# An antibody interface on a DUF3244 domain

How does an antibody grip a surface made of β-strands and short loops? This site, on a DUF3244 domain-containing protein from Segatella, mixes aromatic and aliphatic side chains with polar groups, so a binder must balance covering nonpolar surface against satisfying hydrogen bonds. All structures and effects on binding here are a model's predictions, plausible perhaps, but not measured.

Target: MRMPSITRVSADYENGLITVDVKGYTGGVQVFVSDPQGNVVGYTISSVTNNGIVTLNLGSLSEGDYTLNIVLDSATYYGQFDA

Starting antibody Fv: VH: EVQLVQSGPELKKPGASVKVSCKASGYTFTKSFLNWVRQAPGQGLEWMGWILVGVDLATYADDFKGRFVFSLDTSVSTAYLQISSLKAEDTAVYYCERGFTIDNWGQGTLVTVSS VL: DIQVTQSPSSLSASVGDRVTITCITSTDVEDPVNWYQQKPGKVPKLLISGASNLQPGVPSRFSGSGSGTDFTLTISSLQPEDVATYYCLQLRYLPFTFGQGTKVEIK

Co-folded model of the target and the binder:
Amino acid sequence: MRMPSITRVSADYENGLITVDVKGYTGGVQVFVSDPQGNVVGYTISSVTNNGIVTLNLGSLSEGDYTLNIVLDSATYYGQFDA
Amino acid sequence: EVQLVQSGPELKKPGASVKVSCKASGYTFTKSFLNWVRQAPGQGLEWMGWILVGVDLATYADDFKGRFVFSLDTSVSTAYLQISSLKAEDTAVYYCERGFTIDNWGQGTLVTVSS
Amino acid sequence: DIQVTQSPSSLSASVGDRVTITCITSTDVEDPVNWYQQKPGKVPKLLISGASNLQPGVPSRFSGSGSGTDFTLTISSLQPEDVATYYCLQLRYLPFTFGQGTKVEIK
């Protein structure tokens, strides 16, 4: 799985649920997932203070390779997962 | 067959406003990002920001906070770029693009601002 | 903002030559770097995504490599239709920033 090197952000996908662990950061967090055709199939906006967990429930996904995107104030993080 | 069709060229005077449209087809408009990129004559490309269509949420590059406004009309699958208080340095081709990787481009809209 | 510096700013080469264009980022962006081709009077076209992923329909003479701060676009055998300006784009940090472009011409 190609995730950017994350010193303050980590993410996991299991059973339709994305969990994003954000450490050492205060501010807005946007999380979204794109399907293989580029459609956004899930999206959440949250904020964290110092540390936080952001979850995104995608439910049932069609088979394919999906892209997870995480946007903090000045940085983006991305990776792929299979469903 | 994703297509982004932009409105035609604009000739404006300084101080006026302009609204460029970008009509999308071939995909689900509300499940996408649209980016705006500008290219001044003879110059390189400059990312202006994006709008997450499904929630109508825009993110602007710092240089484009203020006079530049991204908006949407989802009933006609159209995104808009509005530029107010036009300056000569706003003369450029403005592109819309779909997707996080910036891979499907509109044909561009030339905005010319001259006194 | 992340500075993205392309080298060279322009080049002139013969048909069949190997052409190399370099992008250097002012900080480590890991690997979300795209390469675009813009022919005169045309819209940009995505060639390479994620530093090295060749897009469908792009000739195999184009390739990309690199990670971190140093990225390279290579044209293994330059063809007349490759006359264009080439741009890299970093997608790791907001605002996303393009290199200034490299103009490629045929001798």
């Amino acid at each position: 799985m190609r995730m950017p090197s994350i010193t303050r952000v980590s993410a996991d996908y299991e059973n339709g649920l994305i969990t994003v662990d954000v450490k050492g950061y205060t501010g807005g967090v946007q999380v979204f997932v794109s399907d293989p055709q580029g459609n956004v199939v899930g999206y959440t906006i949250s904020s964290v203070t110092n540390n936080g967990i952001v979850t995104l429930n995608l439910g049932s996904l069609s088979e394919g390779d999906y892209t997870l995107n995480i946007v903090l104030d000045s940085a983006t993080y991305y990776g792929q997962f299979d469903a | 067959e994703v297509q982004l069709v932009q409105s035609g060229p604009e000739l404006k005077k300084p101080g006026a406003s302009v609204k460029v449209s970008c009509k999308a087809s071939g995909y689900t408009f509300t499940k996408s990002f649209l980016n705006w990129v500008r290219q001044a004559p003879g110059q390189g490309l400059e990312w202006m920001g994006w709008i997450l269509v499904g929630v109508d949420l825009a993110t602007y590059a710092d240089d484009f906070k203020g006079r530049f406004v991204f908006s949407l009309d989802t009933s006609v699958s159209t995104a808009y770029l509005q530029i107010s208080s036009l300056k000569a340095e706003d003369t450029a081709v403005y592109y819309c693009e779909r997707g996080f990787t910036i891979d499907n481009w509109g044909q561009g809209t030339l905005v010319t601002v001259s006194s | 903002d992340i500075q993205v510096t392309q080298s060279p700013s322009s080049l002139s080469a013969s048909v069949g030559d190997r052409v190399t264009i370099t992008c250097i980022t002012s900080t480590d962006v890991e690997d979300p770097v795209n390469w675009y081709q813009q022919k005169p009077g045309k819209v940009p076209k995505l060639l390479i995504s994620g530093a090295s992923n060749l897009q469908p329909g792009v000739p195999s003479r184009f390739s990309g490599s690199g990670s971190g701060t140093d990225f390279t676009l290579t044209i293994s055998s330059l063809q007349p239709e490759d006359v264009a300006t080439y741009y890299c784009l970093q997608l790791r940090y907001l605002p996303f920033t393009f290199g200034q472009g490299t103009k490629v011409e045929i001798k």

Residues are numbered sequentially along each chain, not by an antibody scheme. Each trial modifies the running best, initially the starting design, and is compared with it.

## The light-chain loops and their heavy-chain partners

Q: What happens with heavy-chain K31->N in CDR-H1 and light-chain P32->L in CDR-L1?

A: The pair is predicted to bind worse and is dropped. Heavy-chain K31 shares a backbone hydrogen bond with target V40, and light-chain P32 rests on target Y78. The variant cannot be placed reliably, so the cause is unclear.

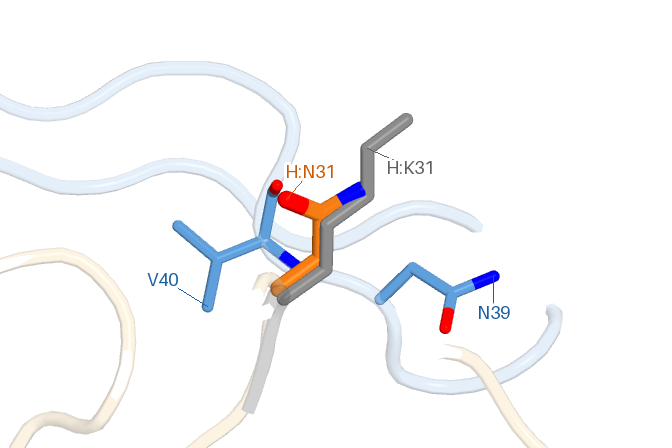
Heavy-chain K31->N, laid onto the earlier design's pose near target N39 and V40, with the old side chain gray, the new one orange and the target blue. These views use one predicted model apiece and draw its polar contacts as dashes; the discussion ignores those that don't recur across predictions.

Q: How do light-chain L91->R and L94->F, both in CDR-L3, fare?

A: They are predicted to bind far better and enter the running best. R91 keeps leucine's backbone hydrogen bond to target T76 and adds packing and hydrogen bonds with target Y78. F94 keeps the packing on target S74 and T76 and the backbone bond with S74, while also reaching target V71. Both larger side chains plausibly cover more surface, though their shares cannot be separated.

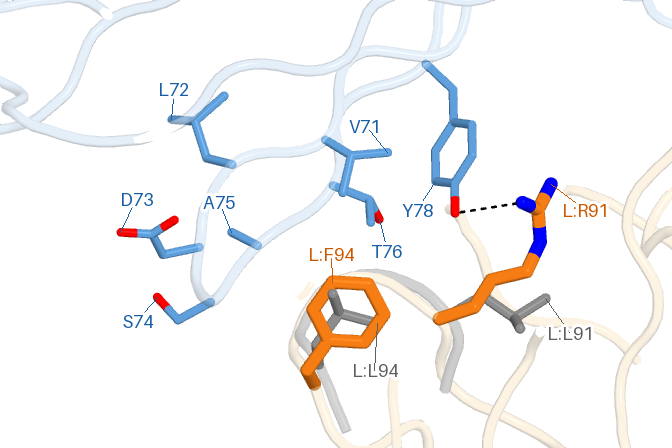
Light-chain L91->R and L94->F with target V71, S74, T76 and Y78.

Q: What about heavy-chain I102->K in CDR-H3 with light-chain F94->D?

A: This variant is predicted to bind far worse and is discarded. Heavy-chain I102 lies against target Q37 and G38, and light-chain F94 covers target V71, S74 and T76. No dependable pose emerges, but putting charges at two packed positions may be costly.

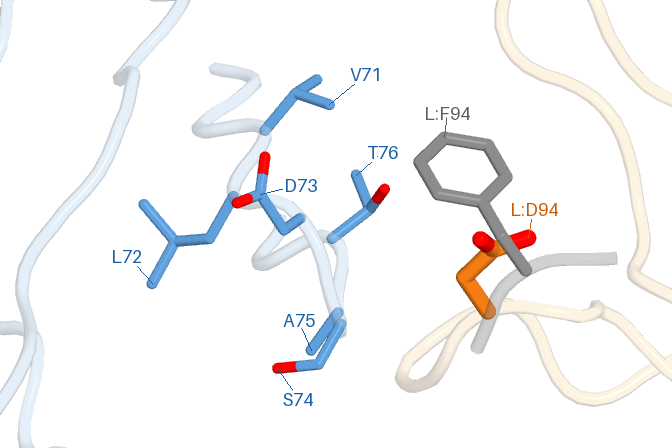
Light-chain F94->D with target V71, S74 and T76.

Q: And heavy-chain R98->S in CDR-H3 with light-chain F94->V?

A: The combination is predicted to be strongly deleterious and is not kept. Its pose is uncertain. Serine is probably too short for arginine's hydrogen bond to target N39, and valine offers less surface than phenylalanine to target V71, S74 and T76.

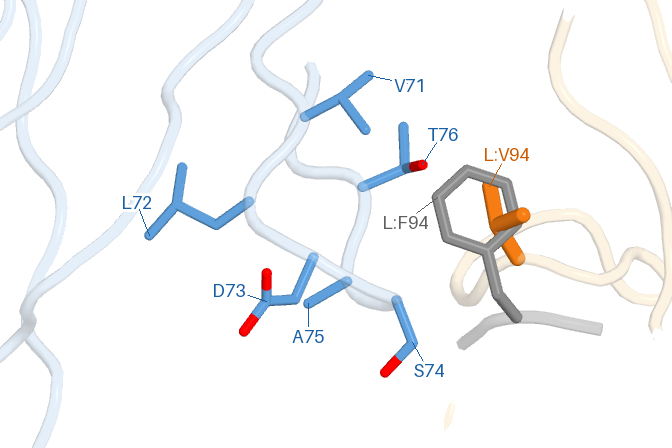
Light-chain F94->V beside target V71, S74 and T76.

## The heavy-chain loops

Q: What follows from heavy-chain L52->S and L57->I in CDR-H2?

A: The design is predicted to bind worse, so the running best stands. L52 packs on target F32 and Y43, whereas serine only grazes target Q30 and Y43. Position 57 loses its faint contacts, and light-chain R91 loses its backbone bond to target Y78. Uncovering the aromatic rings is a likely cost.

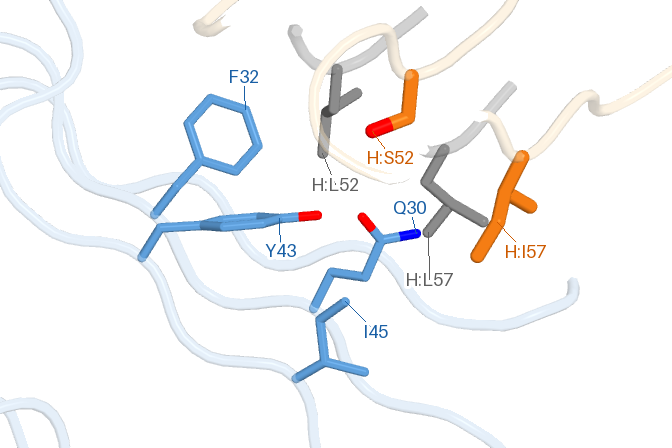
Heavy-chain L52->S and L57->I with target Q30, F32, Y43 and I45.

Q: What does heavy-chain I102->T do alone?

A: It is predicted to be beneficial and is carried forward. Isoleucine presses on target Q37 and G38, while threonine only brushes them. The contacts do not explain the gain, though a smaller, polar residue may suit this polar loop.

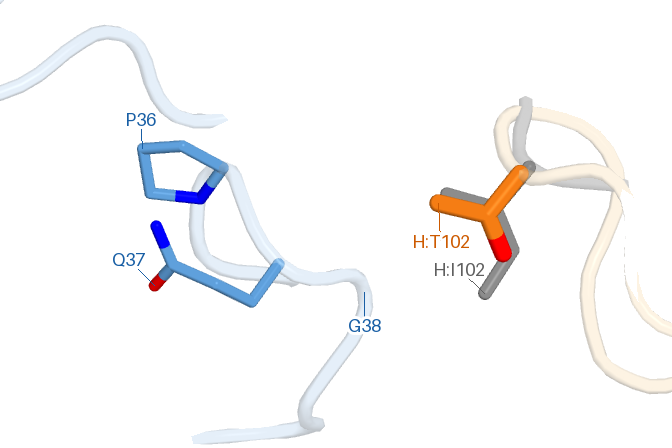
Heavy-chain I102->T with target P36, Q37 and G38.

Q: How does heavy-chain K31->R combine with heavy-chain R98->L?

A: The result is predicted to bind far worse and is set aside. R31 keeps the backbone bond with target V40 and adds packing on target N39 and V40. L98, however, loses arginine's hydrogen bonds to the target Q37 backbone and N39, and its packing on target G38. Leucine's side chain cannot donate hydrogen bonds, making it the likelier cause.

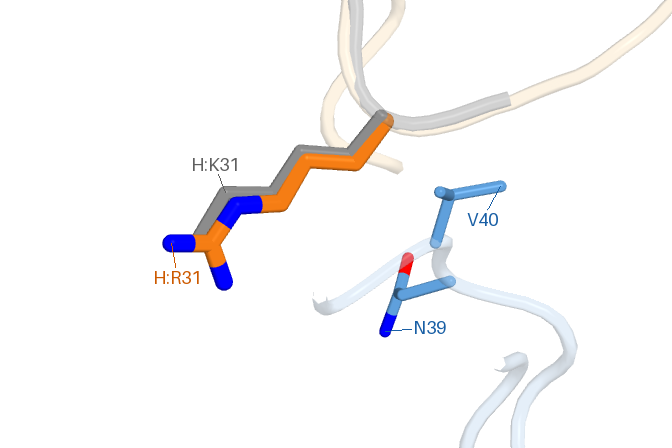
Heavy-chain K31->R with target N39 and V40.

## Along the target's strands and adjoining loops

Q: What is the effect of light-chain R91->Y and R92->E?

A: They are predicted to be strongly deleterious, and both arginines stay. R91 engages target T76 and Y78, while R92 hydrogen-bonds with target T76 and lies on target Y77. Without a trustworthy pose, the altered shape and the charge reversal both remain suspects.

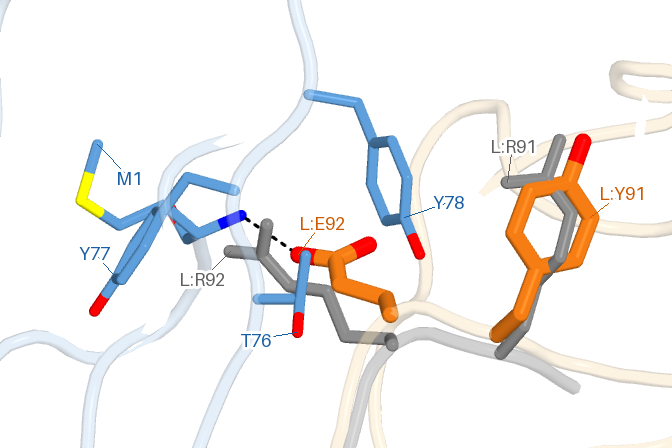
Light-chain R91->Y and R92->E with target T76, Y77 and Y78.

Q: Where do heavy-chain Y27->W and S32->Y, in CDR-H1, lead?

A: This version is predicted to bind far worse and is dropped. W27 loses tyrosine's light touch on target N39. Heavy-chain Y32 skims target G38, N39 and V40, where serine skims only V40, and heavy-chain L52 gains packing on V40. These changes hardly explain the loss, although the extra bulk may disturb the loop.

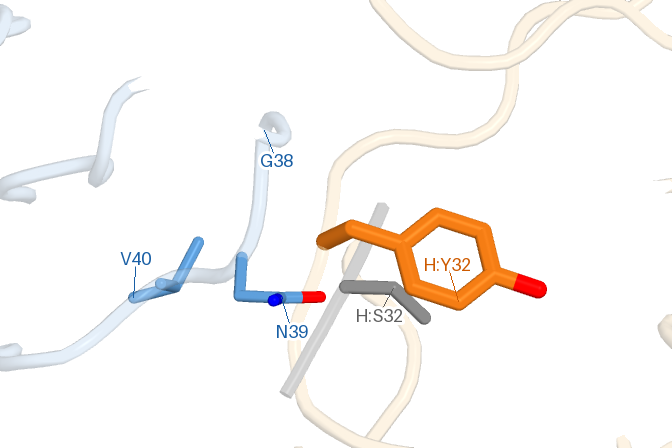
Heavy-chain S32->Y with target G38, N39 and V40.

Q: What comes of heavy-chain F33->Y in CDR-H1 and G54->F in CDR-H2?

A: Together they are predicted to bind better and join the running best. Y33 packs on target F32, as phenylalanine does. G54 has no lasting contact, but F54 settles against target F32, V40 and Y43, a plausible fit for a nonpolar ring. Heavy-chain K31 and V55 gain packing on target V40 and I45, respectively, while heavy-chain L52 leaves target Y43 and light-chain R91 loses its backbone bond to target Y78.

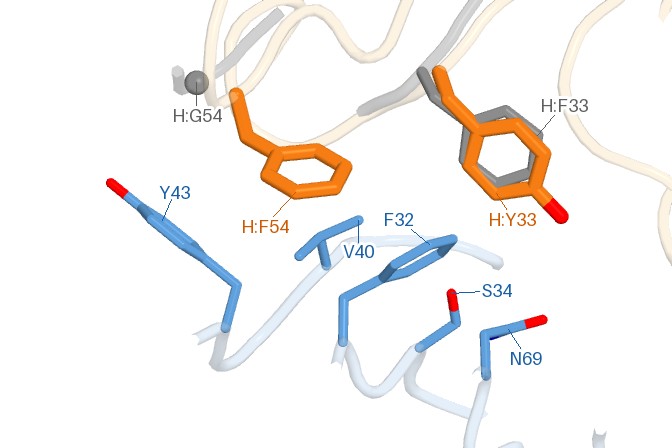
Heavy-chain F33->Y and G54->F with target F32, V40 and Y43.

Q: What does light-chain R91->M do?

A: It is predicted to be neutral, and arginine remains. Methionine gives up the hydrogen bond that R91 now makes to target N69, keeps the backbone bond to target T76 and the packing on target Y78, and adds a backbone bond to Y78. A long, flexible side chain therefore seems sufficient, even without a charge.

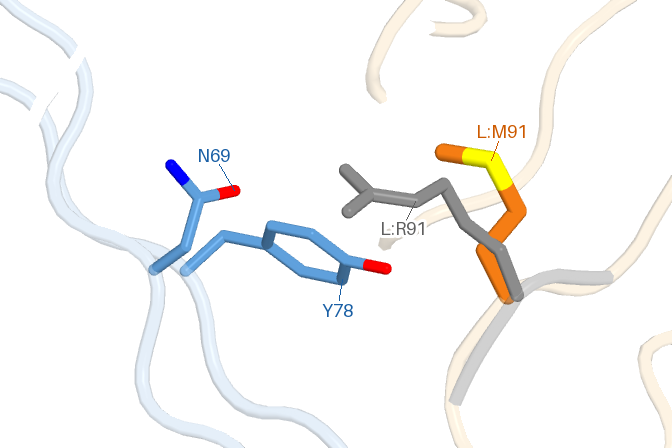
Light-chain R91->M with target N69 and Y78.

Q: How about light-chain P32->I with light-chain F96->V in CDR-L3?

A: The pair is predicted to bind much worse and is discarded. I32 still meets target Y78, but V96 loses phenylalanine's packing on target T76. Despite small gains elsewhere, heavy-chain R98 also lets go of target G38 and N39, and heavy-chain K31 stops packing on target V40. Losing the ring or proline's rigidity may shift the whole interface.

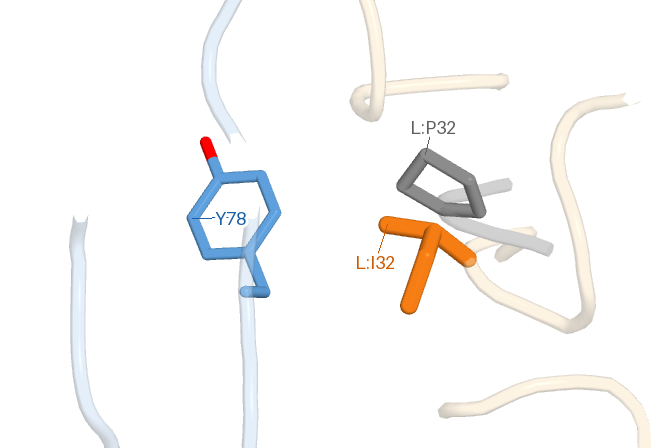
Light-chain P32->I with target Y78.

Q: What results from heavy-chain L57->I and T102->S?

A: They are predicted to be neutral and are not adopted. L57 grazes target Q30, and I57 also grazes target Y43 and I45. S102 loses threonine's faint contact with target Q37 and G38, and heavy-chain V55 leaves target I45. Both substituted positions appear peripheral enough to tolerate conservative changes.

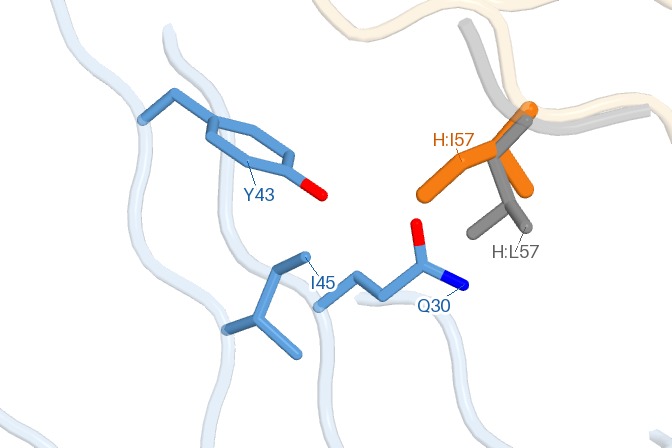
Heavy-chain L57->I with target Q30, Y43 and I45.

## CDR-H2, CDR-L3 and neighbouring loops

Q: How do heavy-chain T28->R in CDR-H1 and heavy-chain F54->E fare?

A: They are predicted to be strongly deleterious and are left behind. R28 loses threonine's slight contact with target N39, and E54 abandons target F32, V40 and Y43. Heavy-chain K31 and V55 lose packing too. Regained contacts, from heavy-chain L52 to target Y43 and light-chain R91 to target Y78, apparently cannot compensate.

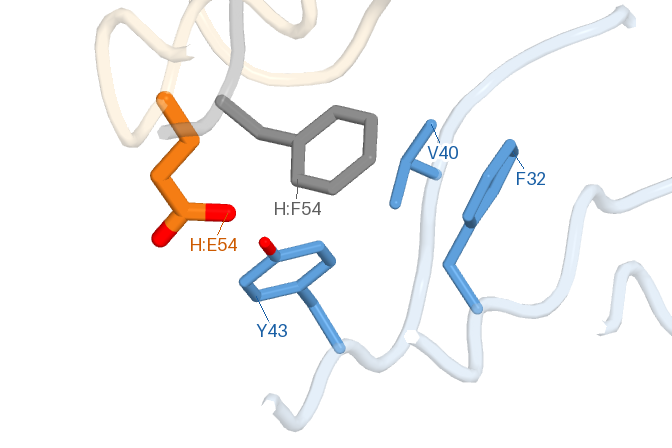
Heavy-chain F54->E with target F32, V40 and Y43.

Q: What happens with light-chain P32->L and F94->K?

A: The variant is predicted to bind far worse and is not retained. L32 still packs on target Y78, though light-chain R91 stops doing so and heavy-chain T101 starts. K94 keeps the backbone bond with target S74 and adds one to the target D73 backbone, but loses the packing on target V71, S74 and T76. A hydrogen bond seems a poor exchange for that coverage, although replacing proline may also contribute.

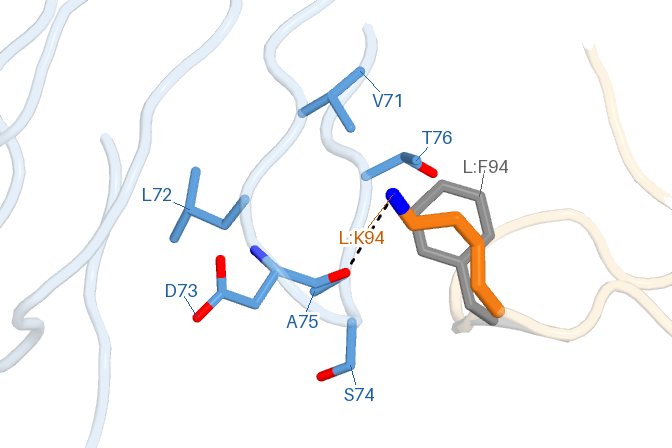
Light-chain F94->K with target V71, D73, S74 and T76.

Q: What does heavy-chain F54->E do by itself?

A: It is predicted to bind worse, so phenylalanine stays. Glutamate again makes no lasting contact, presumably because its charge suits water better than target F32, V40 and Y43. Heavy-chain V55 again leaves target I45. The milder loss suggests that heavy-chain T28->R adds a cost of its own in the earlier pairing.

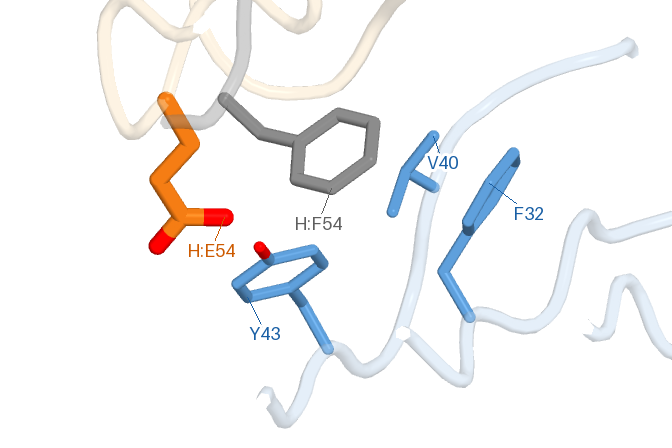
Heavy-chain F54->E as a single substitution, with target F32, V40 and Y43.

Q: And heavy-chain F54->V with light-chain R91->I?

A: This pair is predicted to be deleterious, leaving the running best unchanged. V54 holds target V40 and Y43 but misses target F32, and heavy-chain K31 and V55 lose packing. I91 loses the bond to target N69 and makes the same contacts as the tolerated methionine, so the smaller residue at 54 is the likelier cause.

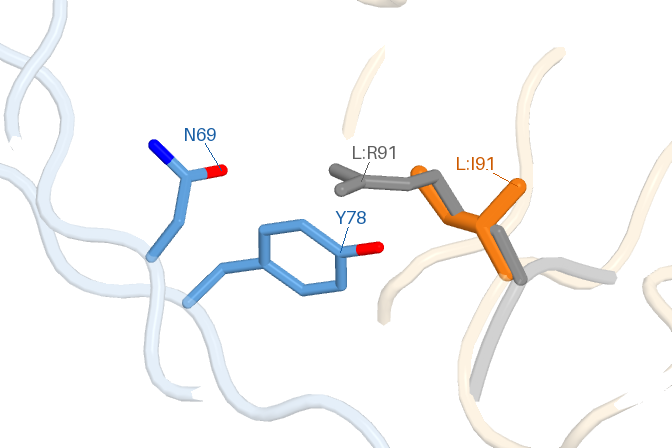
Light-chain R91->I with target N69 and Y78.

## What this target wants

The overall best carries heavy-chain F33->Y, G54->F and I102->T with light-chain L91->R and L94->F. It is predicted to bind far better than the start, with a confidently modelled interface.

Final design: VH: EVQLVQSGPELKKPGASVKVSCKASGYTFTKSYLNWVRQAPGQGLEWMGWILVFVDLATYADDFKGRFVFSLDTSVSTAYLQISSLKAEDTAVYYCERGFTTDNWGQGTLVTVSS VL: DIQVTQSPSSLSASVGDRVTITCITSTDVEDPVNWYQQKPGKVPKLLISGASNLQPGVPSRFSGSGSGTDFTLTISSLQPEDVATYYCLQRRYFPFTFGQGTKVEIK

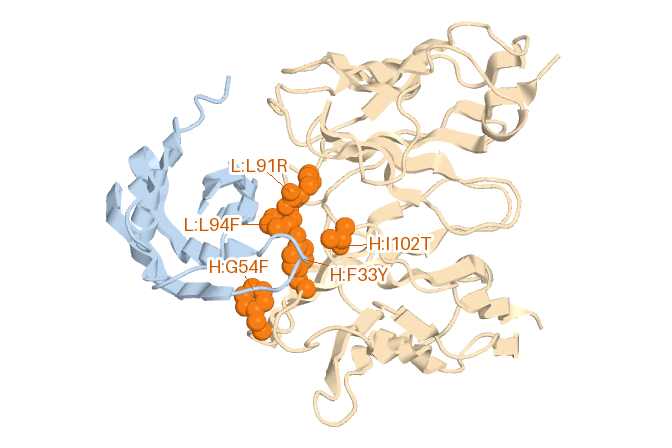
The whole final complex, with the target pale blue, the binder pale orange and side chains that differ from the start as orange spheres.

The predictions favor nonpolar cover for two patches. Target F32, V40, Y43 and I45 take an aromatic ring at heavy-chain 54, supported by heavy-chain Y33, L52 and V55. Target V71 and T76 take light-chain F94 and F96 and heavy-chain W50.

Around these patches, they favor keeping the backbone bonds from light-chain 91, 92 and 94 to target T76 and S74, and from heavy-chain 31 to target V40. Target Y78 suits a long arginine or methionine at light-chain 91, alongside light-chain P32, and target Y77 is covered by light-chain R92. The target's Q37–N39 loop suits a long hydrogen-bond donor, heavy-chain R98, with a small polar residue at heavy-chain 102.

The predictions argue against glutamate at heavy-chain 54. On the weaker evidence of paired substitutions, they also disfavor charge at light-chain 94, shrinking the packed hydrophobic residues, replacing heavy-chain R98 or light-chain P32 or R92, and adding bulk at heavy-chain 27 and 32.